# Side-chain recognition in a minibinder for a DUF2203 protein

The target is a DUF2203 domain-containing protein from Planctomycetota.

Target sequence: MGSEKDASDSQSAEKQFTVDSANKTLPLVRAIVRDIVELYRDVSERKSRLEGLRKRRGKSSQSQDDPYREEVEQIQQDLDKDVAKLQGFVDELNDIGIELKDPAVGLVDFPTQMDGKTAFLCWQLGETEVQFWHTVEAGYANKEPLTTRPTDHAV

Starting binder sequence: QSSRKITEKERAEIVRERLRKHIPDYSEQRIESFIRDAEGITDLASLERFIELVIEAKEFGGLSLSEREKEAQQ

Co-folded model of the target and the binder:
Amino acid sequence: MGSEKDASDSQSAEKQFTVDSANKTLPLVRAIVRDIVELYRDVSERKSRLEGLRKRRGKSSQSQDDPYREEVEQIQQDLDKDVAKLQGFVDELNDIGIELKDPAVGLVDFPTQMDGKTAFLCWQLGETEVQFWHTVEAGYANKEPLTTRPTDHAV
Amino acid sequence: QSSRKITEKERAEIVRERLRKHIPDYSEQRIESFIRDAEGITDLASLERFIELVIEAKEFGGLSLSEREKEAQQ
């Protein structure tokens, strides 16, 4: 019977990766992560500029009928839309079982098992393939290279 | 003649059409990001291979570990 497939928790809780399966997802993951990095940078820059603009214009507390209030509110609404869009990209990663760790550089973790223990394969935007891993305890700062890949056998 | 290079417009349309057919729930933003990743592919065979890899990446992202082991046993 072993075909009682797709219990709702098995897909999410058991989305574990091997090195090979993580690398096979990279055409999709790279596209998502690049969108994240680019939008994150743009949103961060626009937020900083808008905050500076509000300090200069909001001194008298935008009191009565500032005729430019609607324009500033529109800019804020556009930023809010882009923040929601960014969250949508993050949700795409989470849907395939991948965790975003650093949106500024595009660092993600793939859940995996090493010697029967939970670990993470890590990848950063710009890397051709998955090359590092770390344990839950060690964290990314103490990542180790994948030195036991089986692809080195000649045929 | 059949070895001519694919134009940029042709490439974008092929990628969009194929991905919408096989992965209909992708957003336009996601499809456009794949069109951008396909930049520089100038022949149809290479483009079709790229599209196949994207489709496989989506399917692999949905598989559990046991499903991946079953696929490897074939």
């Amino acid at each position: 019977m072993g075909s009682e497939k797709d219990a709702s928790d098995s897909q999410s809780a058991e989305k574990q990766f091997t090195v090979d399966s993580a690398n096979k997802t990279l055409p999709l993951v790279r596209a998502i992560v690049r969108d994240i990095v680019e939008l994150y940078r743009d949103v961060s820059e626009r937020k900083s500029r808008l905050e500076g603009l509000r300090k200069r214009r909001g001194k008298s507390s935008q009191s009565q009928d500032d005729p430019y209030r609607e324009e500033v509110e529109q800019i804020q609404q556009d930023l809010d839309k882009d923040v929601a869009k960014l969250q949508g990209f993050v949700d795409e990663l989470n849907d395939i079982g991948i965790e975003l760790k650093d949106p500024a550089v595009g660092l993600v973790d793939f859940p995996t098992q090493m010697d029967g223990k939970t670990a993470f394969l890590c990848w950063q935007l710009g890397e051709t393939e998955v090359q590092f891993w770390h344990t839950v305890e060690a964290g990314y700062a103490n990542k180790e290279p994948l030195t036991t890949r089986p692809t080195d056998h000649a045929v | 003649q059949s070895s001519r290079k694919i134009t940029e417009k042709e490439r974008a349309e092929i990628v969009r059409e194929r991905l919408r057919k096989h992965i209909p729930d992708y957003s336009e933003q996601r499809i456009e990001s794949f069109i951008r990743d396909a930049e520089g592919i100038t022949d149809l065979a290479s483009l079709e291979r790229f599209i196949e890899l994207v489709i496989e990446a989506k399917e692999f992202g949905g598989l559990s570990l046991s499903e991946r082991e079953k696929e490897a046993q074939q």

All structures and effects on binding described here are computed predictions, untested by experiment.

## Helix 2 and the target's charged residues

The first variant of the binder, R36K+G61E+G62S, is inferior to the starting design by the score. In helix 2, binder R36 forms a salt bridge with target E38, despite lying near the like charge of target R34. The shorter lysine only rests against R34. In a binder loop, E61 brings a carboxylate against the hydrophobic target residues L28 and I96, while S62 finds no lasting partner. The binder also shifts, and its R68 loses a backbone hydrogen bond to target Q16. Both the lost bridge and the poorly matched acid may contribute.

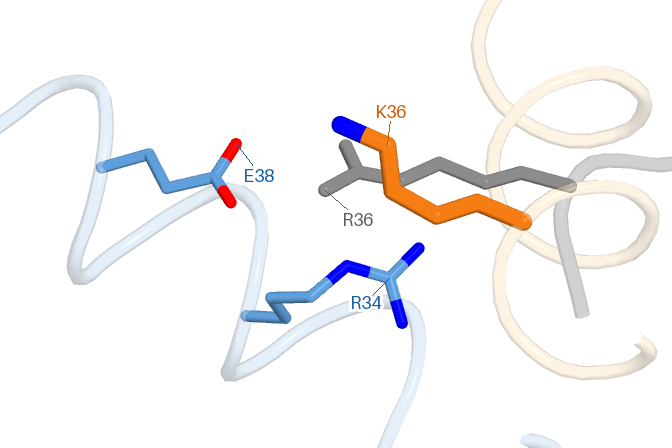
R36K beside target R34 and E38, with the old side chain in gray, the new one in orange and target residues in blue. Each close-up shows one of several predicted models, with close polar atoms joined by dashes; the description keeps to bonds found in a majority of the models.

Y26W+Q29Y+D37K also scores as inferior to the start. Binder Q29 normally hydrogen-bonds to target D35 and K85 and lies against F89, whereas tyrosine merely grazes K85. The binder docks differently, with loop residue W26 brushing target D95. Its K37 gives up the aspartate's salt bridge to target R34 and pairs with target D35 and E92. Charge reversal thus finds new partners, but in an arrangement the model favors less.

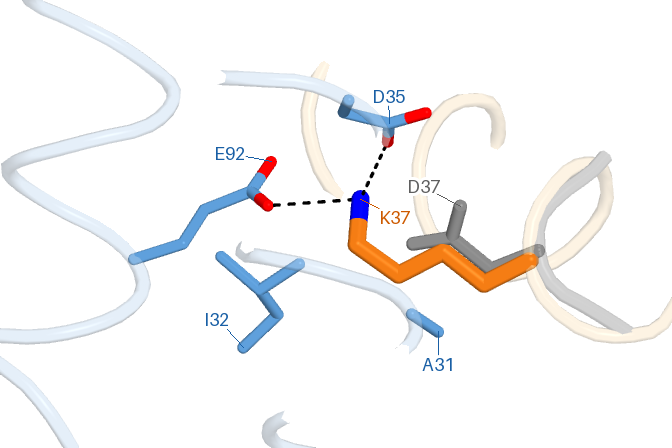
D37K with target A31, I32, D35 and E92, the old binder superimposed on the new pose.

With R30F+K58I+R68Q, the design is far inferior by the score. The model cannot place it reliably, so only the original contacts offer clues. Binder R30, in helix 2, bridges target D35 and E92, hydrogen-bonds to the backbone of A31 and lies against I32. Phenylalanine can supply none of those polar interactions. The variant also alters binder K58, which contacts target L28 from helix 3, and R68 in helix 4, so the loss cannot be assigned to one position.

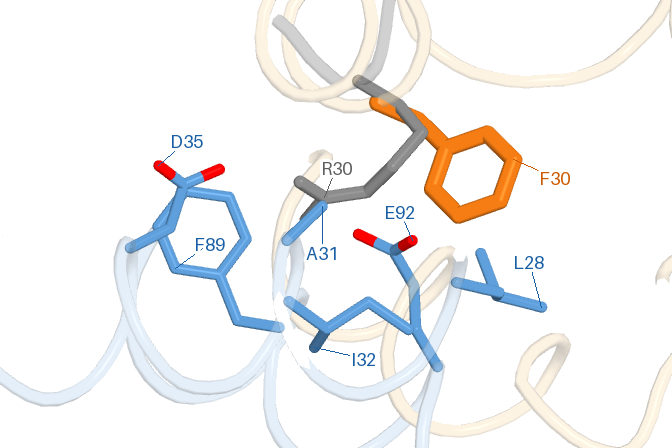
R30F among target A31, I32, D35 and E92, with the variant overlaid on the earlier pose.

The score ranks Q29M+R30M+F60E as inferior to the start. Again the docking is uncertain. Methionine is long and flexible, but it cannot reproduce the hydrogen bonds of binder Q29 or the salt bridges of binder R30. In helix 3, F60E replaces a ring that rests on target S21 and K24 with an acid. Lost polar pairing and lost packing are both plausible causes.

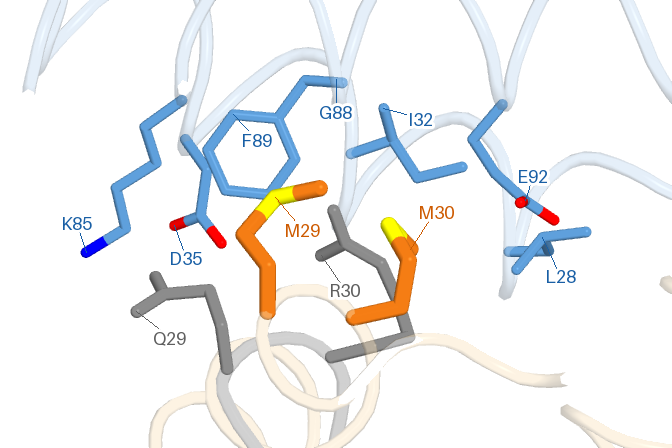
R30M and Q29M near target I32, D35, K85, F89 and E92.

Q29E+R30G+K58R proves far inferior by the score. No dependable complex emerges. Glycine removes the binder's R30 side chain altogether and tends to destabilize helices, while E29 could pair with target K85 but would be repelled by target D35. K58R at least preserves its charge. The changes probably leave helix 2 poorly matched to the target's acids.

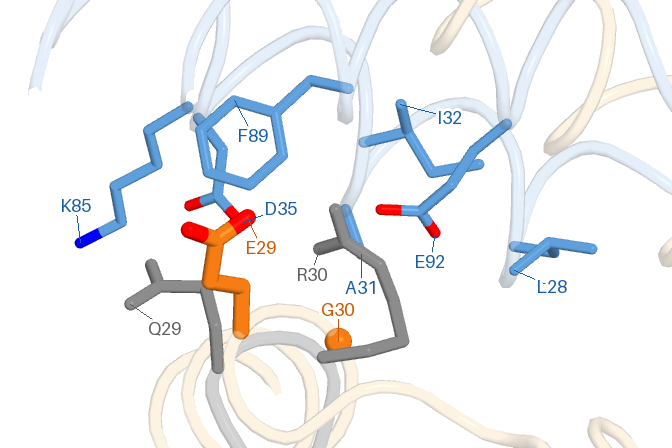
R30G and Q29E near target D35, K85, F89 and E92, with the variant overlaid on the earlier pose.

## Helix 3 and the patch around target P27

The double mutation A57W+R68T is far inferior to the start by the score. Binder A57 sits against target T25 and P27, where a tryptophan may simply not fit. Threonine is also probably too short to make the hydrogen bond from binder R68 to the backbone of target Q16. Since the placement is unresolved, neither explanation can be checked.

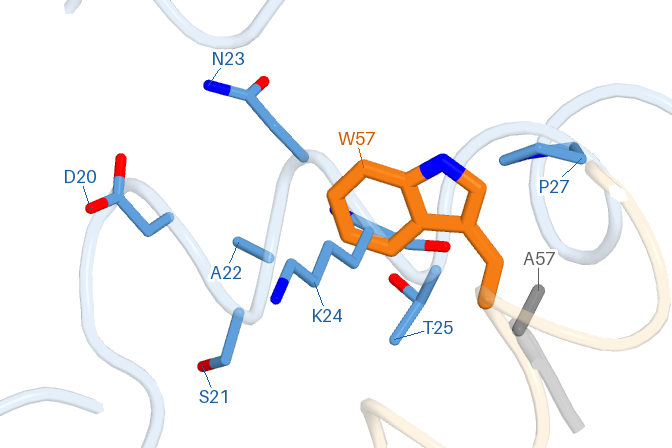
A57W beside target K24, T25 and P27, with the variant overlaid on the earlier pose.

For F34L+V54R+G61V, the score is likewise far inferior. Binder F34, in helix 2, covers target L28 and A31, while V54 in helix 3 skims P27 and G61 skims T25 and I96. The variant has no trustworthy docking. Leucine keeps position 34 hydrophobic, so a large charge beside the target's proline, or a branched residue in place of a loop glycine, may be the greater disturbance.

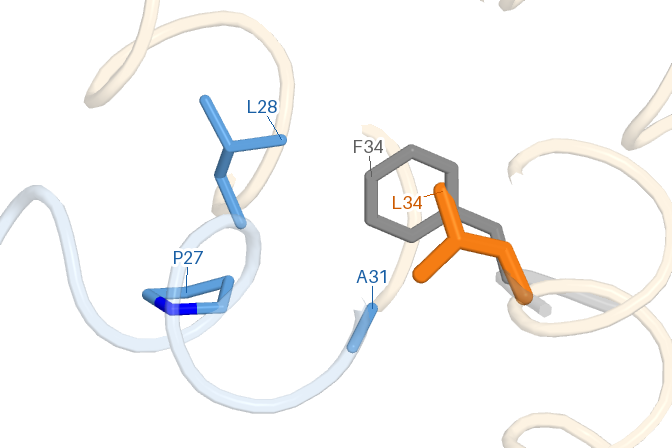
F34L beside target P27, L28 and A31, with the variant overlaid on the earlier pose.

## Helix 4 and the edges of the interface

E8K+D37E+A72L is superior to the start by the score and becomes the best design so far. One methylene longer than aspartate, binder E37 keeps the salt bridge to target R34 and also lies against target R30 and A31. In helix 4, L72 reaches target T18, while K8 in helix 1 stays off the interface. Binder L53 gains contact with target P27, and R68 gains a hydrogen bond to the backbone of target I96, although binder Q29 loses its hydrogen bonds. Added reach with the same charge plausibly helps, but all three mutations are carried forward together.

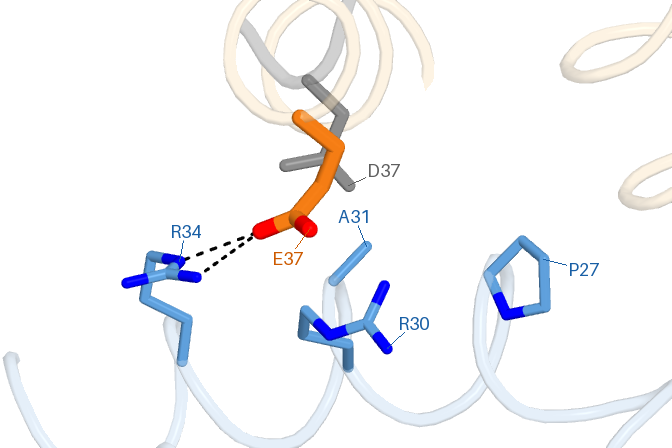
D37E with target P27, R30, A31 and R34.

V54A+L72R+Q73R is inferior by the score to this new best. Binder R72 loses the leucine's contact with target T18, and R73 near the chain end engages nothing consistently. A54, like valine, only skims target P27, and binder L53 drops away from that proline. Helix 2 makes some new contacts, including a restored hydrogen bond from Q29 to target D35, but these apparently do not compensate.

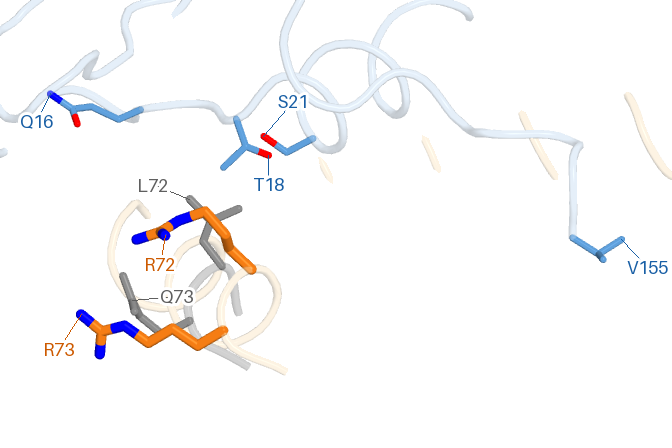
L72R and Q73R with target Q16, T18 and S21.

By the score, I23A+F60W is superior, and both mutations join the best design so far. At binder position 60, phenylalanine now contacts target F17 and S21, whereas tryptophan lies along S21 and K24. Its broad ring may suit the aliphatic stem of that lysine. Loop position 23 has no lasting target contact before or after, but could act through the binder's fold. Binder Y26 and R30 both gain contact with target L28, while the L53 contact with target P27 and the R68 bond to target I96 disappear.

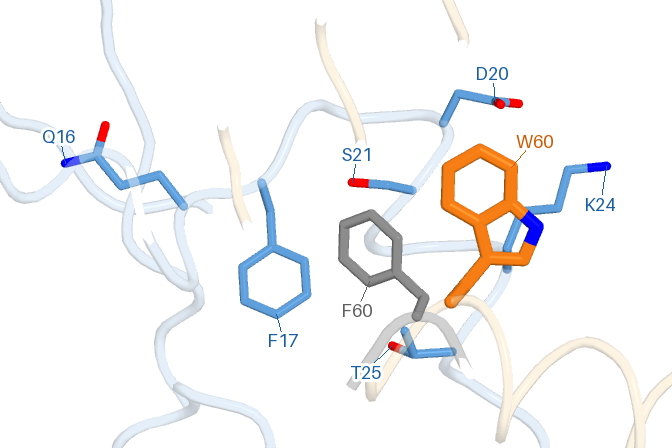
F60W among target F17, S21, K24 and T25.

E37Y+L72E comes out far inferior to the best design so far by the score. Binder Y37 still touches target R34, but has no charge for the salt bridge and no longer contacts A31. Binder R30 also leaves target L28. E72 gains a hydrogen bond to target T18, which leucine only brushes in this design. That bond seems a poor exchange for the charge pair.

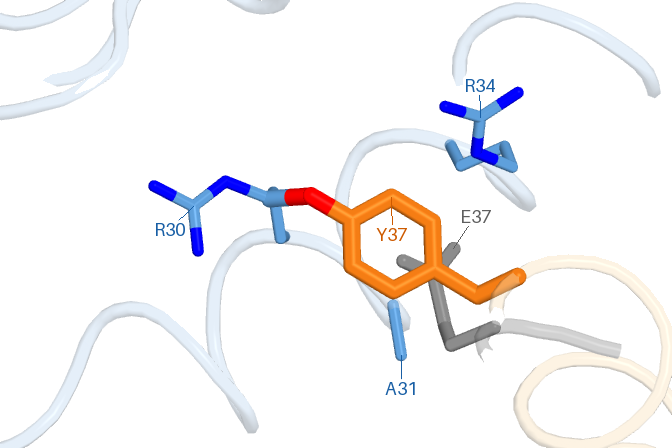
E37Y beside target R30, A31 and R34.

The aromatic substitutions F34Y+L65F+L72F are also far inferior by the score. Binder Y34 keeps target L28 and A31, F65 in helix 4 keeps target E14 and Q16, and F72 reaches target D20 and S21. Binder E37 even gains a salt bridge to target R30, though it rests less closely on R34, and binder Y26 and R30 lose target L28. A hydroxyl on the hydrophobic patch may be costly, but the contacts do not explain so large a decline.

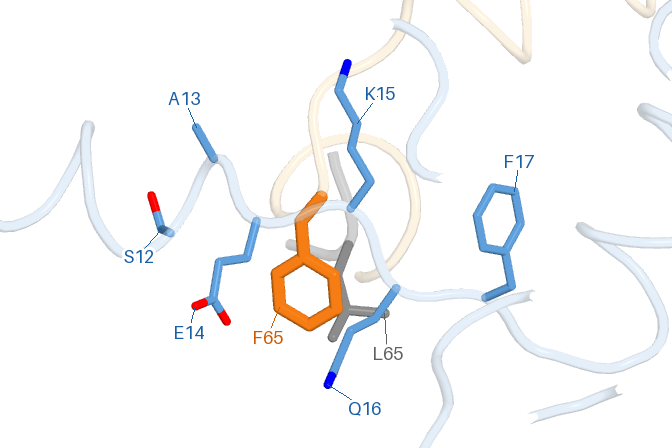
L65F beside target E14, K15, Q16 and F17.

## The central helices and their flanking loops

The score puts R30M+S33D+R68K far below the best design so far. Its position on the target is indeterminate. Methionine again removes the salt bridges of binder R30, and D33 adds an acid in helix 2 where serine lies close to target D35. Lysine keeps the charge of binder R68 but may not reproduce its contacts with target Q16 and F17. The region around target D35 and E92 probably needs a positive partner.

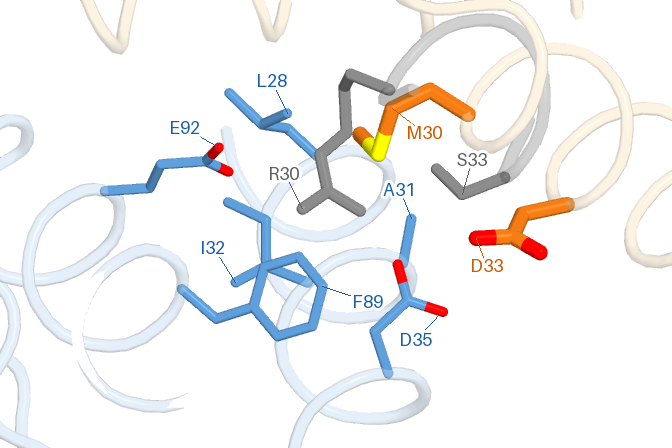
R30M and S33D near target A31, I32, D35 and E92.

Y26M+W60F+L65E yields an inferior score. Binder M26 loses the tyrosine's contact with target L28. F60 touches the same target residues as tryptophan, S21 and K24, with a smaller ring. E65 stays against target E14 and Q16, now placing acid beside acid. Binder E37 gains a bridge to target R30 but loses packing against A31 and R34. Reduced packing and charge repulsion could each contribute.

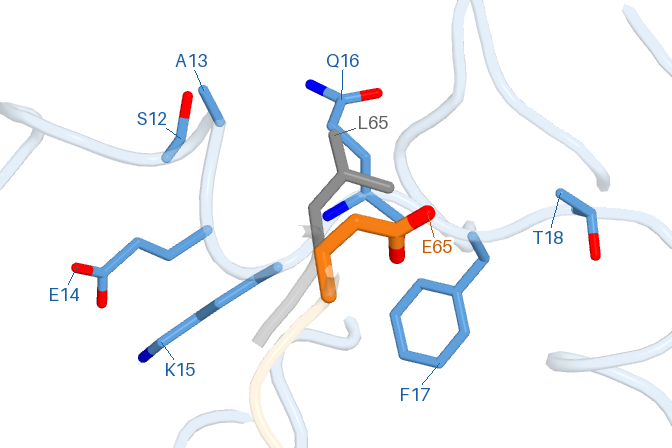
L65E beside target E14, K15, Q16 and F17.

I6V+F34V+L63M is superior by the score, and all three mutations pass into the best design so far. Binder V34 only grazes target L28 and A31, which phenylalanine covers. In the loops, V6 stays clear of the target and M63 brushes target Q16 in place of K15. The binder shifts: its Q29 hydrogen-bonds to target K85, E37 adds a bridge to target R30, and F50 meets target P27. Some packing by binder R30, E37 and A57 is lost. A smaller residue at 34 may let the helices settle differently, though size alone is no guarantee, since the variant containing F34L is far inferior.

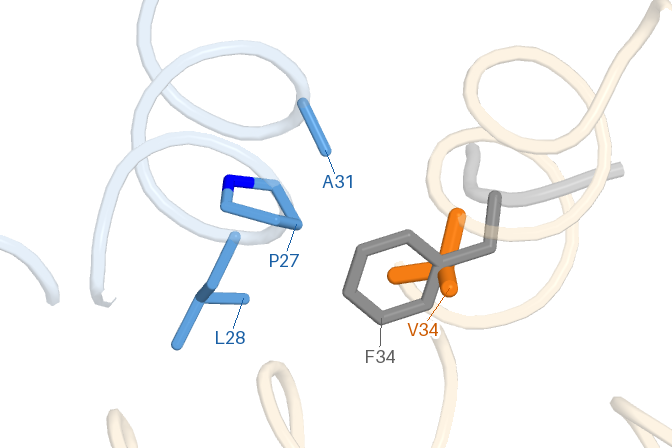
F34V beside target P27, L28 and A31.

Against that design, S33R+E37D+L53I is far inferior by the score. The model finds no convincing placement. Binder S33 now hydrogen-bonds to target D35, and arginine, despite its complementary charge, may be too large there. Aspartate at 37 pairs with target R34 in the starting design, but may be too short to span both target R30 and R34 as glutamate does. Isoleucine also reshapes the helix 3 contact of L53 with target K24 and P27.

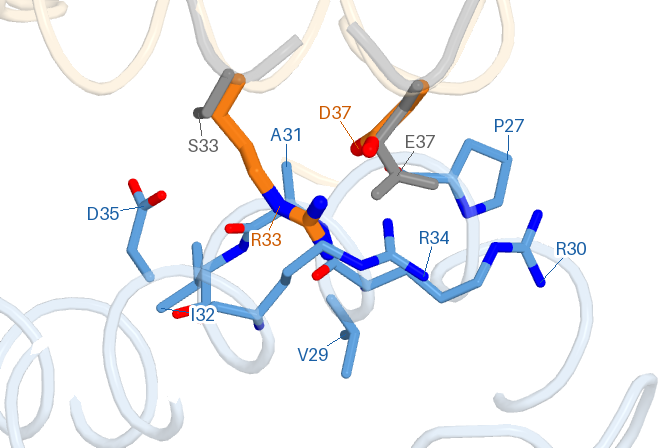
E37D and S33R near target R30, A31, R34 and D35, with the variant overlaid on the earlier pose.

R49V+F50T+G61V scores as far inferior to the best design so far. Binder V49 removes a like charge near target K24, but T50 loses the phenylalanine's contact with target P27. V61 presses against target T25 and I96 as the binder shifts. Despite new contacts from binder S33, R36 and W60, helix 3 loses packing between L53 and target K24, and between both V54 and A57 and target L28. A side chain at 61 may wedge the surfaces apart, consistent with the inferior scores of every variant that replaces this glycine.

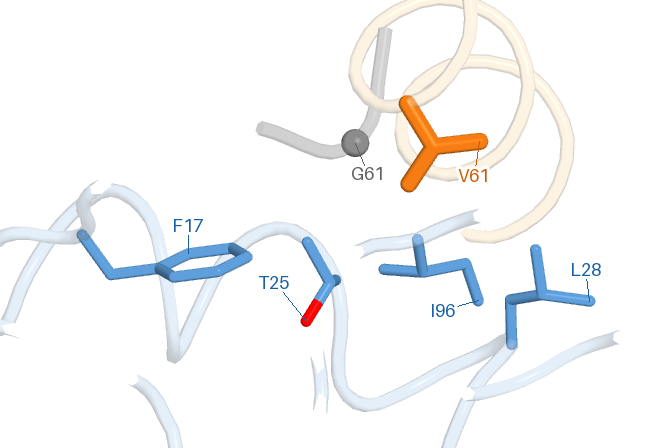
G61V among target F17, T25, L28 and I96.

## The interface as a whole

The best design overall carries I6V+E8K+I23A+F34V+D37E+F60W+L63M+A72L. It is far superior to the start by the score, and its interface is predicted with confidence.

Final binder sequence: QSSRKVTKKERAEIVRERLRKHAPDYSEQRIESVIREAEGITDLASLERFIELVIEAKEWGGMSLSEREKELQQ

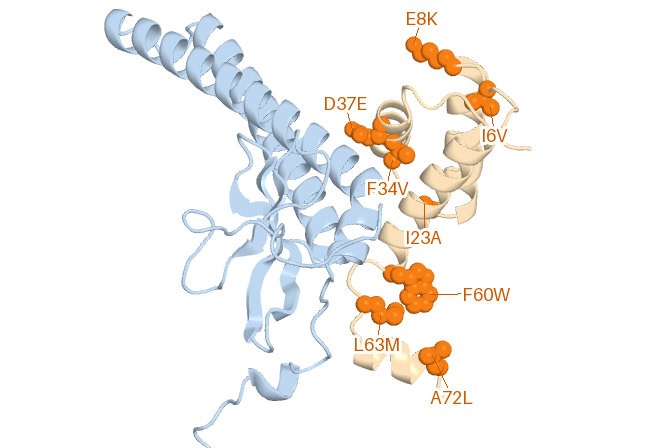
The final complex, with the target in pale blue, the binder in pale orange and side chains that differ from the start as orange spheres.

The predictions favor a helix 2 that complements the target's charges. Arginine at binder position 30 pairs with target D35 and E92, and every variant lacking it, always alongside other mutations, fails to dock reliably. Glutamate at 37 spans target R30 and R34. Binder Q29 hydrogen-bonds to target K85 and rests on F89, while the small S33 and the positive R36 both engage target D35.

The target's T25, P27 and L28 call for fitted nonpolar surfaces, supplied by binder Y26, F50, L53, V54 and a small A57. Valine suffices at 34. The glycine-containing loop stays close to the target, with binder G62 making backbone hydrogen bonds to target Q16 and I96, and binder E67 touches target A13 at the edge. W60 and L72 arrive in superior variants but are not among the final design's main contacts.

Although no mutation is tested alone, the predictions argue against removing the charges at binder positions 30 and 37, replacing G61 or R68, and putting bulky residues at 33, 54 or 57. They favor keeping the central charge pairs and hydrophobic fit intact over adding contacts at the rim.